The starting design is a 120-residue nanobody that sits against an RNase H type-1 domain-containing protein from Lactobacillaceae, with CDR3 lying across the target's strands and CDR2 reaching over to its helices. Every structure and every change in binding described here is a prediction, and none has been measured.

Target sequence: MIKIYTDAAVRPIDQQASAGCVIVTDQQQYQLKTALGPMDNHQAEFAAAIWGFEQLQTFQLPPQIVMFYTDSRLVSDAITKNYSHHYAQQLALLNNQLDRFDPVVVQWIPDRDNQGAHHLALQALS

Starting nanobody: QVQLQESGGGLVQPGGSLRLSCAASGSDFKIVAMGWYRQAPGKQREQVATIRNYNRTKYADSVKGRFTISRDNAKNTVYLQMNSLKPEDTAVYYCNALYKINPWDVSRSWGQGTQVTVSS

In silico complex, binder last:
């Protein structure tokens, strides 16, 4: 089983966003971060998820269950309901990534349980 | 802990149809996905179709347009309608359920399998 954690950070003054991603496999843990460019918090959470799954795809791991952890209720609810009123395009892009895996199970977690991904996002923001 | 019972397999001629059923029982856990996998002799088990909450479906390319997965949530039962069957569809078909034990644990249950044979 693979576990993937994503989080975003957005700097209020200029809306610069970043992503953090922690991927846990049976063999090792990966700690990844990137800049995302300017966007709002909700766009950033979708972008971080999309980017995180793009990184996971490059590992070409054997098919297995993927647990996706996020502290964004918007992202987790959008996946669970297969619907987002304001972020339908971002959900469609995210679903294209998720459909590459067999399967992805989304689980919302509070931010206190997502500190690894959050810290990586903050590091990439500065 | 989730137990799965498949039915509806059999022998059919090319171009024919079959409908598979799979009922889930004994579950105290939230089922998040159900699906069908198949294994032909000498091959690895492969995904055929899956269905998640709110009827989000996913199909293998080899069955798109011919197979339809559906679910009756009230009965915890998933169905696979197989149309335009080809000899290449010959396999044991396994029902699968994916369920959460808790927020950090997910598990998978498999049925015993049902044989589908497409032969003239």
């Amino acid at each position: 089983m693979i576990k993937i954690y994503t989080d975003a950070a957005v700097r209020p003054i200029d809306q610069q966003a970043s992503a953090g991603c922690v991927i846990v496999t049976d063999q090792q843990q990966y700690q990844l971060k990137t800049a995302l460019g300017p966007m709002d918090n909700h766009q950033a959470e979708f972008a971080a998820a999309i980017w995180g799954f793009e990184q996971l795809q490059t590992f070409q791991l054997p098919p297995q269950i993927v647990m996706f952890y996020t502290d964004s209720r918007l992202v987790s609810d959008a996946i669970t309901k297969n619907y987002s009123h304001h972020y339908a395009q971002q959900l469609a892009l995210l679903n294209n990534q998720l459909d590459r895996f067999d399967p992805v199970v989304v689980q919302w977690i509070p931010d206190r349980d997502n500190q690894g991904a959050h810290h990586l996002a903050l590091q990439a923001l500065s | 802990q989730v137990q799965l019972q498949e039915s509806g397999g059999g022998l059919v001629q090319p171009g024919g149809s079959l409908r598979l059923s799979c009922a889930a029982s004994g579950s105290d856990f939230k089922i998040v996905a159900m699906g069908w996998y198949r294994q032909a002799p000498g091959k690895q088990r492969e995904q055929v179709a899956t269905i998640r909450n709110y009827n989000r479906t996913k199909y293998a390319d080899s069955v798109k347009g011919r197979f339809t997965i559906s679910r009756d949530n009230a009965k915890n039962t998933v169905y696979l309608q197989m149309n335009s069957l080809k000899p290449e569809d010959t396999a044991v078909y396994y029902c699968n359920a994916l369920y959460k034990i808790n927020p950090w644990d997910v598990s998978r249950s498999w049925g015993q399998g049902t044989q589908v044979t497409v032969s003239s």

Residues are numbered sequentially along each chain, not by an antibody scheme. CDR3 covers a nonpolar patch formed by the target's I65, M67, P103 and V105, with CDR1 at its edge. Nearby are two acidic target residues: D99, which meets CDR2, and D102, which meets the binder's R108 and framework Y37. Each trial makes one mutation in the parent sequence, meaning the best design so far.

The first trial is K58->R in CDR2, where the lysine hydrogen bonds to the backbone of the target's D99 and F101. Were the binder to take on this mutation, the predicted result would be no change in binding. Arginine keeps the bond to D99 and rests against that residue, but lets go of F101. One long, positive side chain seems to serve about as well as the other, and the parent keeps its lysine.

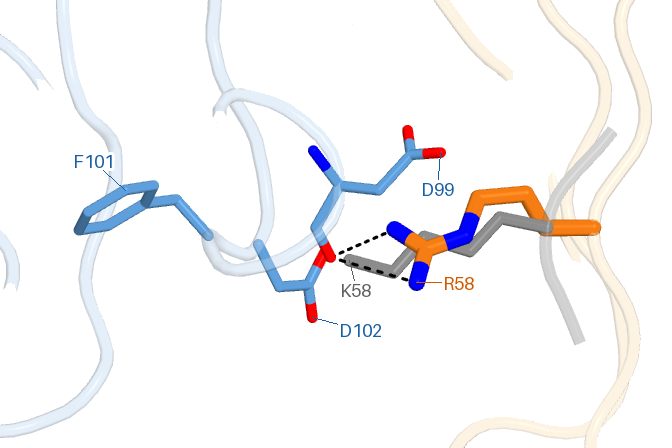
K58->R beside the target's D99, F101 and D102, with the old side chain in gray, the new one in orange and target residues in blue. In every panel, a dashed line is a polar contact in that particular model; only those that persist from model to model count as bonds in the text.

Next is P103->Y in CDR3. The binder's proline touches the target's Q107, and its backbone hydrogen bonds to Y69. Predicted affinity after the mutation stands level with that of the parent. Tyrosine reaches the target's I109 as well as Q107, while the backbone bond to Y69 passes to the binder's W104. The ring's extra reach apparently buys little, and it is not adopted.

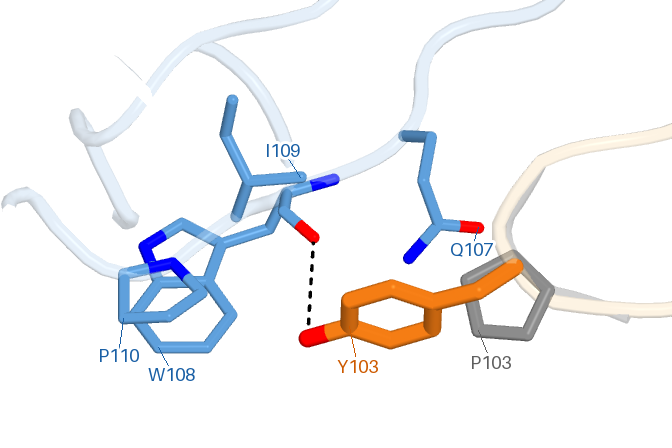
P103->Y with the target's Q107, W108, I109 and P110.

N53->T changes a CDR2 residue that only grazes the target's T80. If I had to sum up the prediction in a word, it would be neutral. Threonine makes a hydrogen bond to the backbone of T80, but such a bond may only replace one that water already supplies. The parent is unchanged.

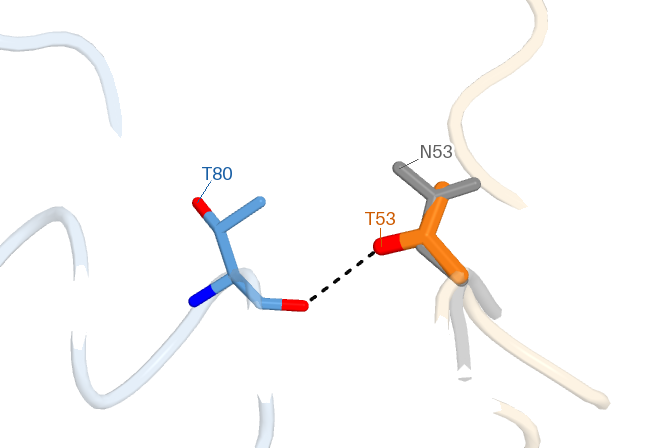
N53->T next to the target's T80.

L98->K puts a charge in CDR3 where the binder's leucine lies against the target's I65, P103 and V105. With this mutation, the binder is expected to grip the target less well. Lysine still touches I65 and P103 and forms a salt bridge with D102, but it leaves V105, and the binder's R108 loses its own bridge to D102. A new bridge from the binder's R52 to the target's D99 does not make up the difference. The lysine probably competes with R108 while covering the nonpolar patch poorly, so leucine stays.

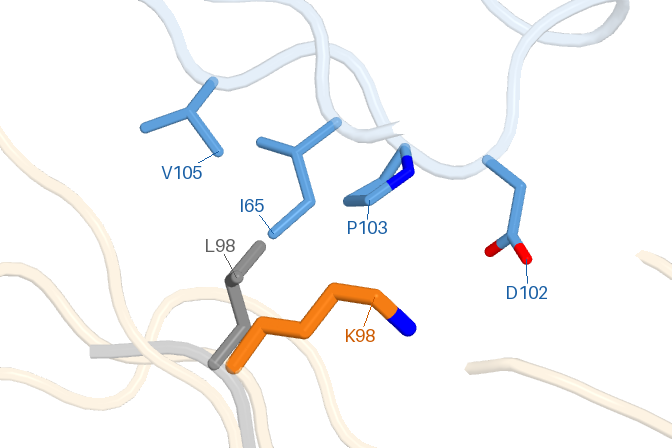
L98->K among the target's I65, D102, P103 and V105.

R108->A trims the CDR3 arginine that leans on the target's I65 and pairs with D102. On this one, predicted binding goes down sharply. The binder can no longer be placed on the target with confidence, so there are no new contacts to describe. Arginine offers both a long stem for I65 and a positive tip for D102, and alanine presumably replaces neither. The mutation is dropped.

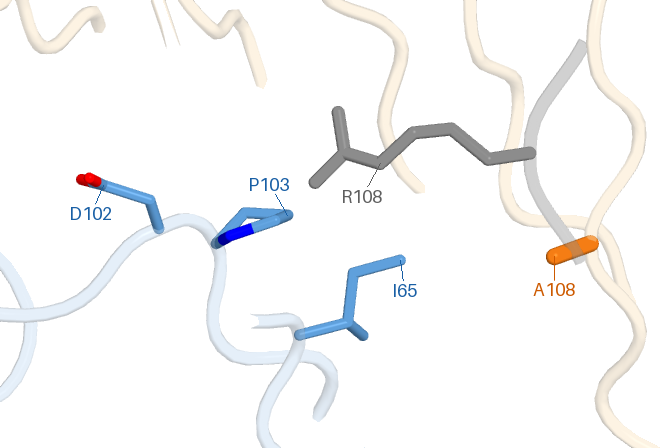
R108->A with the target's I65, D102 and P103.

The binder is next changed by K58->N, shortening the lysine that bonds to the target backbone at D99 and F101. What follows for computed binding is no net effect. Asparagine, like arginine before it, touches D99 and holds its backbone. Elsewhere, the binder's R108 gains a bond to the backbone of D102 and its P103 loses the one to Y69. Position 58 seems to need a hydrogen bond donor at most, with charge optional. The parent stays as it is.

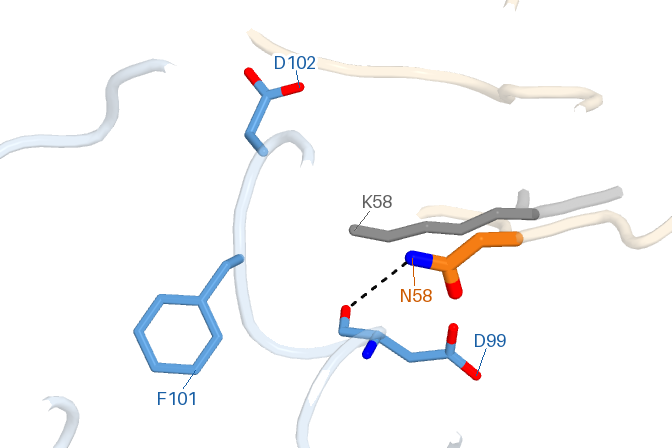
K58->N beside the target's D99, F101 and D102.

V106->T swaps a methyl group for a hydroxyl on the CDR3 valine that nestles among the target's I65, M67 and V105. Were the binder to adopt it, the modelled result would be a loss of binding. Threonine keeps only M67, and the disturbance spreads: the binder's L98 leaves V105, its P103 loses the bond to Y69, and its R108 loses the salt bridge to D102. The two side chains are nearly the same shape, which suggests that polarity is what this patch objects to. Valine is retained.

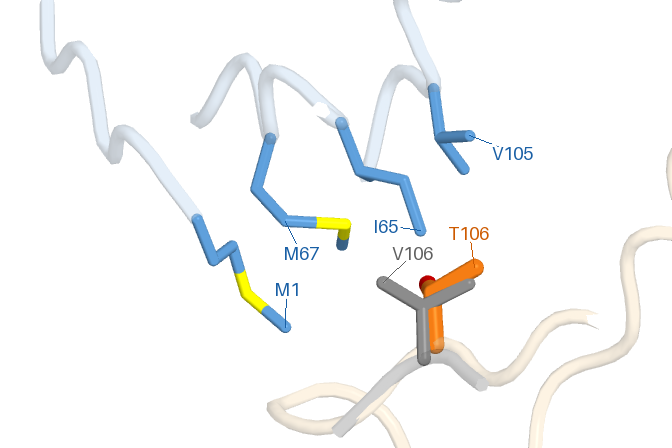
V106->T with the target's M1, I65, M67 and V105.

K100->F replaces a CDR3 lysine that lies along the target's V105 and hydrogen bonds to Q107 and to the backbone of the target's V106. Predicted affinity afterward stands below that of the parent. Phenylalanine keeps the V105 contact but makes neither bond. Backbone hydrogen bonds rearrange elsewhere, and the binder's R108 comes away from I65. A likely cost is that a purely nonpolar side chain leaves the target strand's polar groups without a partner. The lysine stays.

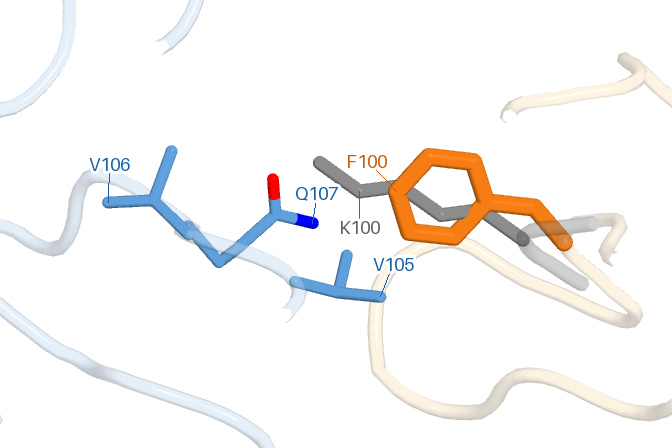
K100->F along the target's V105, V106 and Q107.

R108->E reverses the charge of the binder residue that touches the target's I65 and bridges to D102. In a few words, the prediction is far worse. Again no reliable bound arrangement emerges. Glutamate would be expected to repel D102, although the alanine result suggests that simply losing the arginine is enough. The parent keeps R108.

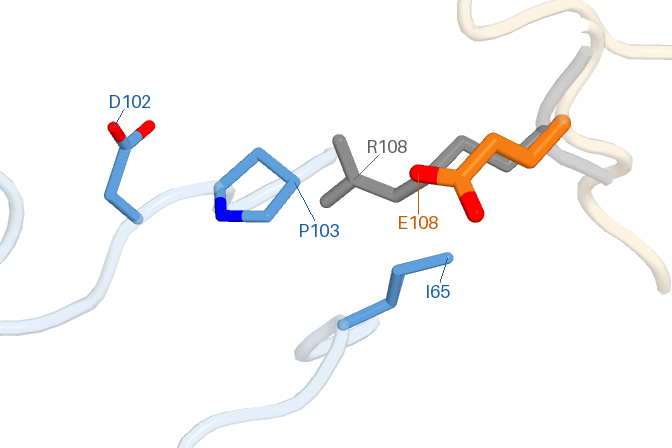
R108->E with the target's I65, D102 and P103.

P103->I returns to the binder's proline, with its contact to the target's Q107 and its backbone bond to Y69. With this mutation, the binder is predicted to grip the target better. Isoleucine preserves both interactions, and the neighboring W104 gains a backbone hydrogen bond to the target's K3. Releasing proline's ring may let the loop settle, but tyrosine did that too without benefit, so the compact, branched shape may also matter. This design becomes the parent sequence.

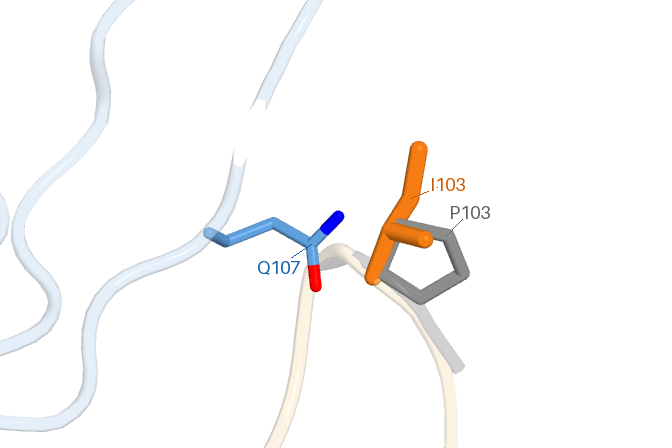
P103->I against the target's Q107.

R52->K alters a CDR2 arginine that, in this parent, hydrogen bonds to the target's N95 and the backbone of I79. Here, predicted binding stays put. Lysine gives up both partners and bonds to the backbone of the target's V104 instead. With several acceptors in reach, a flexible donor can apparently trade one for another. Arginine remains.

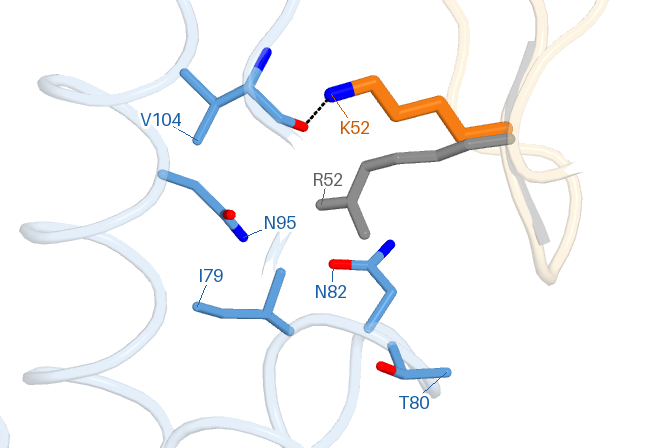
R52->K among the target's I79, T80, N82, N95 and V104.

The binder is then changed by L98->V, shrinking the leucine that touches the target's I65, P103 and V105. What follows for modelled binding is an enhancement. Valine itself touches only P103 in this model, but the binder's framework Q47 now hydrogen bonds to D102, and R108 adds a bond to that residue's backbone. A smaller, uncharged side chain may leave these neighbors room to close in on D102, where lysine seemed to compete for it. The valine is carried forward alongside I103.

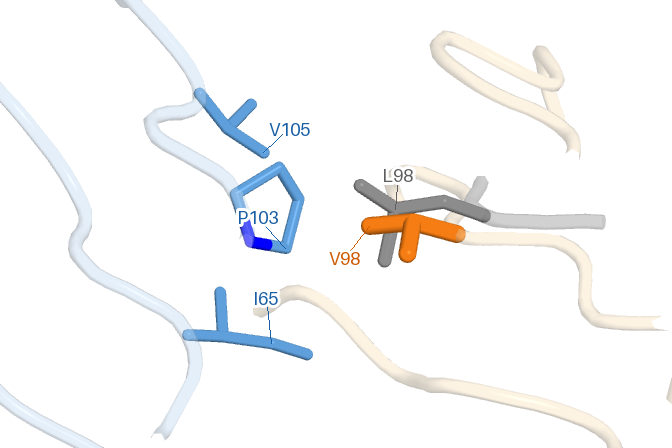
L98->V with the target's I65, P103 and V105.

V32->S makes a smaller, polar residue of the CDR1 valine that touches the target's V105. Were the binder to take this on, the computed result would be an improvement in binding. Serine still touches V105, and the changes lie around it. The binder's A33 meets the target's P103, while R52 leaves the backbone of I79 to rest on the target's L98 and form a salt bridge with D99. The binder's Y54 loses T80, and its W104 loses a backbone bond to Y69. Less bulk may let the binder seat differently, though serine's own contact does not explain the gain. The mutation joins the parent sequence.

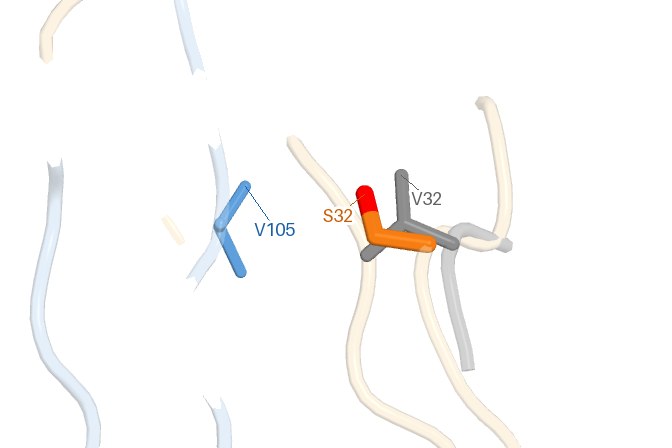
V32->S next to the target's V105.

R56->G removes a CDR2 side chain that lies against the target's N82 and N95 and forms a salt bridge with D99. Predicted affinity after this mutation falls below the parent's. Glycine only brushes N82. The binder's Y54 regains T80, but R52 slips off the target's L98, and both the Q47 bond and the R108 salt bridge to D102 disappear. Lost charge, lost bulk or a floppier loop could each be responsible. The arginine is kept.

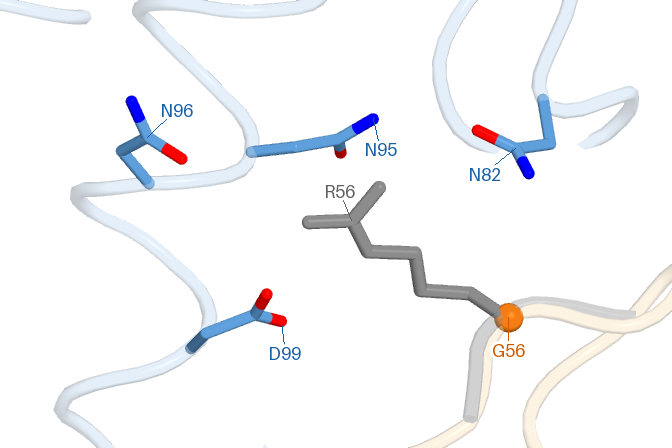
R56->G with the target's N82, N95, N96 and D99.

I103->V takes one carbon from the binder's isoleucine, which touches the target's Q107 and bonds through its backbone to Y69. My one-word summary of the prediction is neutral. Valine keeps both interactions, and the binder's W104 recovers its backbone bond to Y69. That fits the idea that a compact, branched residue suits this spot. Isoleucine stays in the parent.

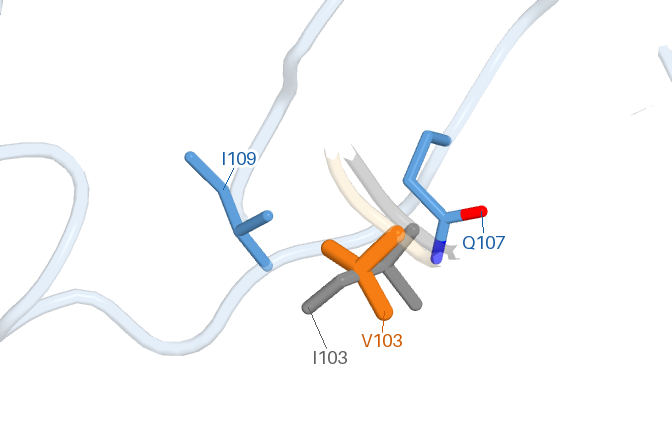
I103->V beside the target's Q107 and I109.

K100->Y revisits the binder's lysine that contacts the target's V105, Q107 and V106 backbone. With this mutation, the binder is expected to hold the target about as well as before. Tyrosine loses Q107 but keeps the V105 contact and the hydrogen bond to the backbone. The binder's V106 shifts from the target's M1 to V105, and W104 bonds to Y69. Phenylalanine lacked the bond to the V106 backbone, so it may matter more than the charge, though the two rings were tried in different parents. The lysine remains.

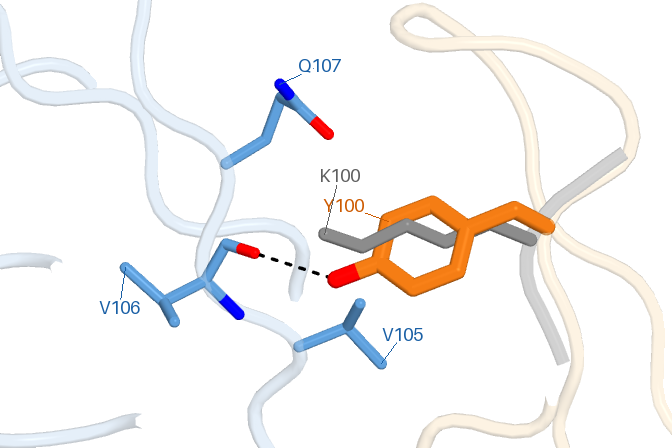
K100->Y along the target's V105, V106 and Q107.

R56->L puts a nonpolar side chain in place of the binder's arginine that touches the target's N82 and N95 and pairs with D99. In this case, predicted binding goes down. Leucine maintains contact with both asparagines, and the binder's W104 gains a backbone bond to Y69, but the salt bridge is gone. Since glycine and leucine both lack that bridge and both fall short, the charge pairing is probably what arginine contributes. The parent is unchanged.

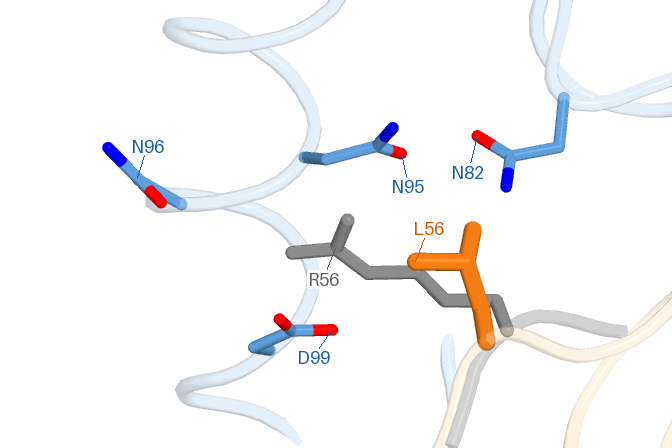
R56->L with the target's N82, N95, N96 and D99.

The best design overall carries V32->S, L98->V and P103->I. It is predicted to bind far better than the starting nanobody, and its interface is modelled with confidence.

Final nanobody: QVQLQESGGGLVQPGGSLRLSCAASGSDFKISAMGWYRQAPGKQREQVATIRNYNRTKYADSVKGRFTISRDNAKNTVYLQMNSLKPEDTAVYYCNAVYKINIWDVSRSWGQGTQVTVSS

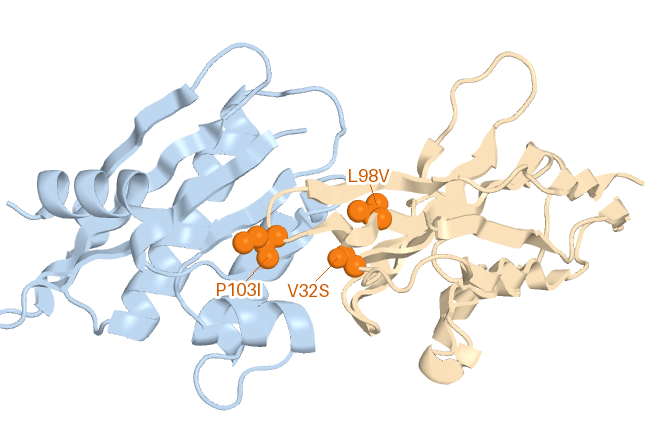
The whole final complex, with the target in pale blue, the binder in pale orange and the side chains that differ from the start as orange spheres.

For this target, the predictions favor a binder that pairs arginines with the two aspartates and covers the nonpolar patch beside them. The binder's R108, against the target's D102 and I65, is the most sensitive position tested, and R56 opposite D99 also appears to need its positive charge. On the patch, the binder's position 106 prefers nonpolar valine, and position 98 does best with valine too, which seems to let Q47 join Y37 and R108 around D102.

Along the target's strands, the predictions favor a side chain at binder position 100 that can hydrogen bond to the backbone, such as lysine or tyrosine, and isoleucine or valine at 103. Small serine is preferred to valine at 32, while 52, 53 and 58 tolerate the polar substitutions tried. They disfavor removing either key arginine, putting a charge at 98 or a hydroxyl at 106, and placing a ring with no hydrogen bond donor at 100. They also give little reward for a new polar contact that merely displaces an existing one.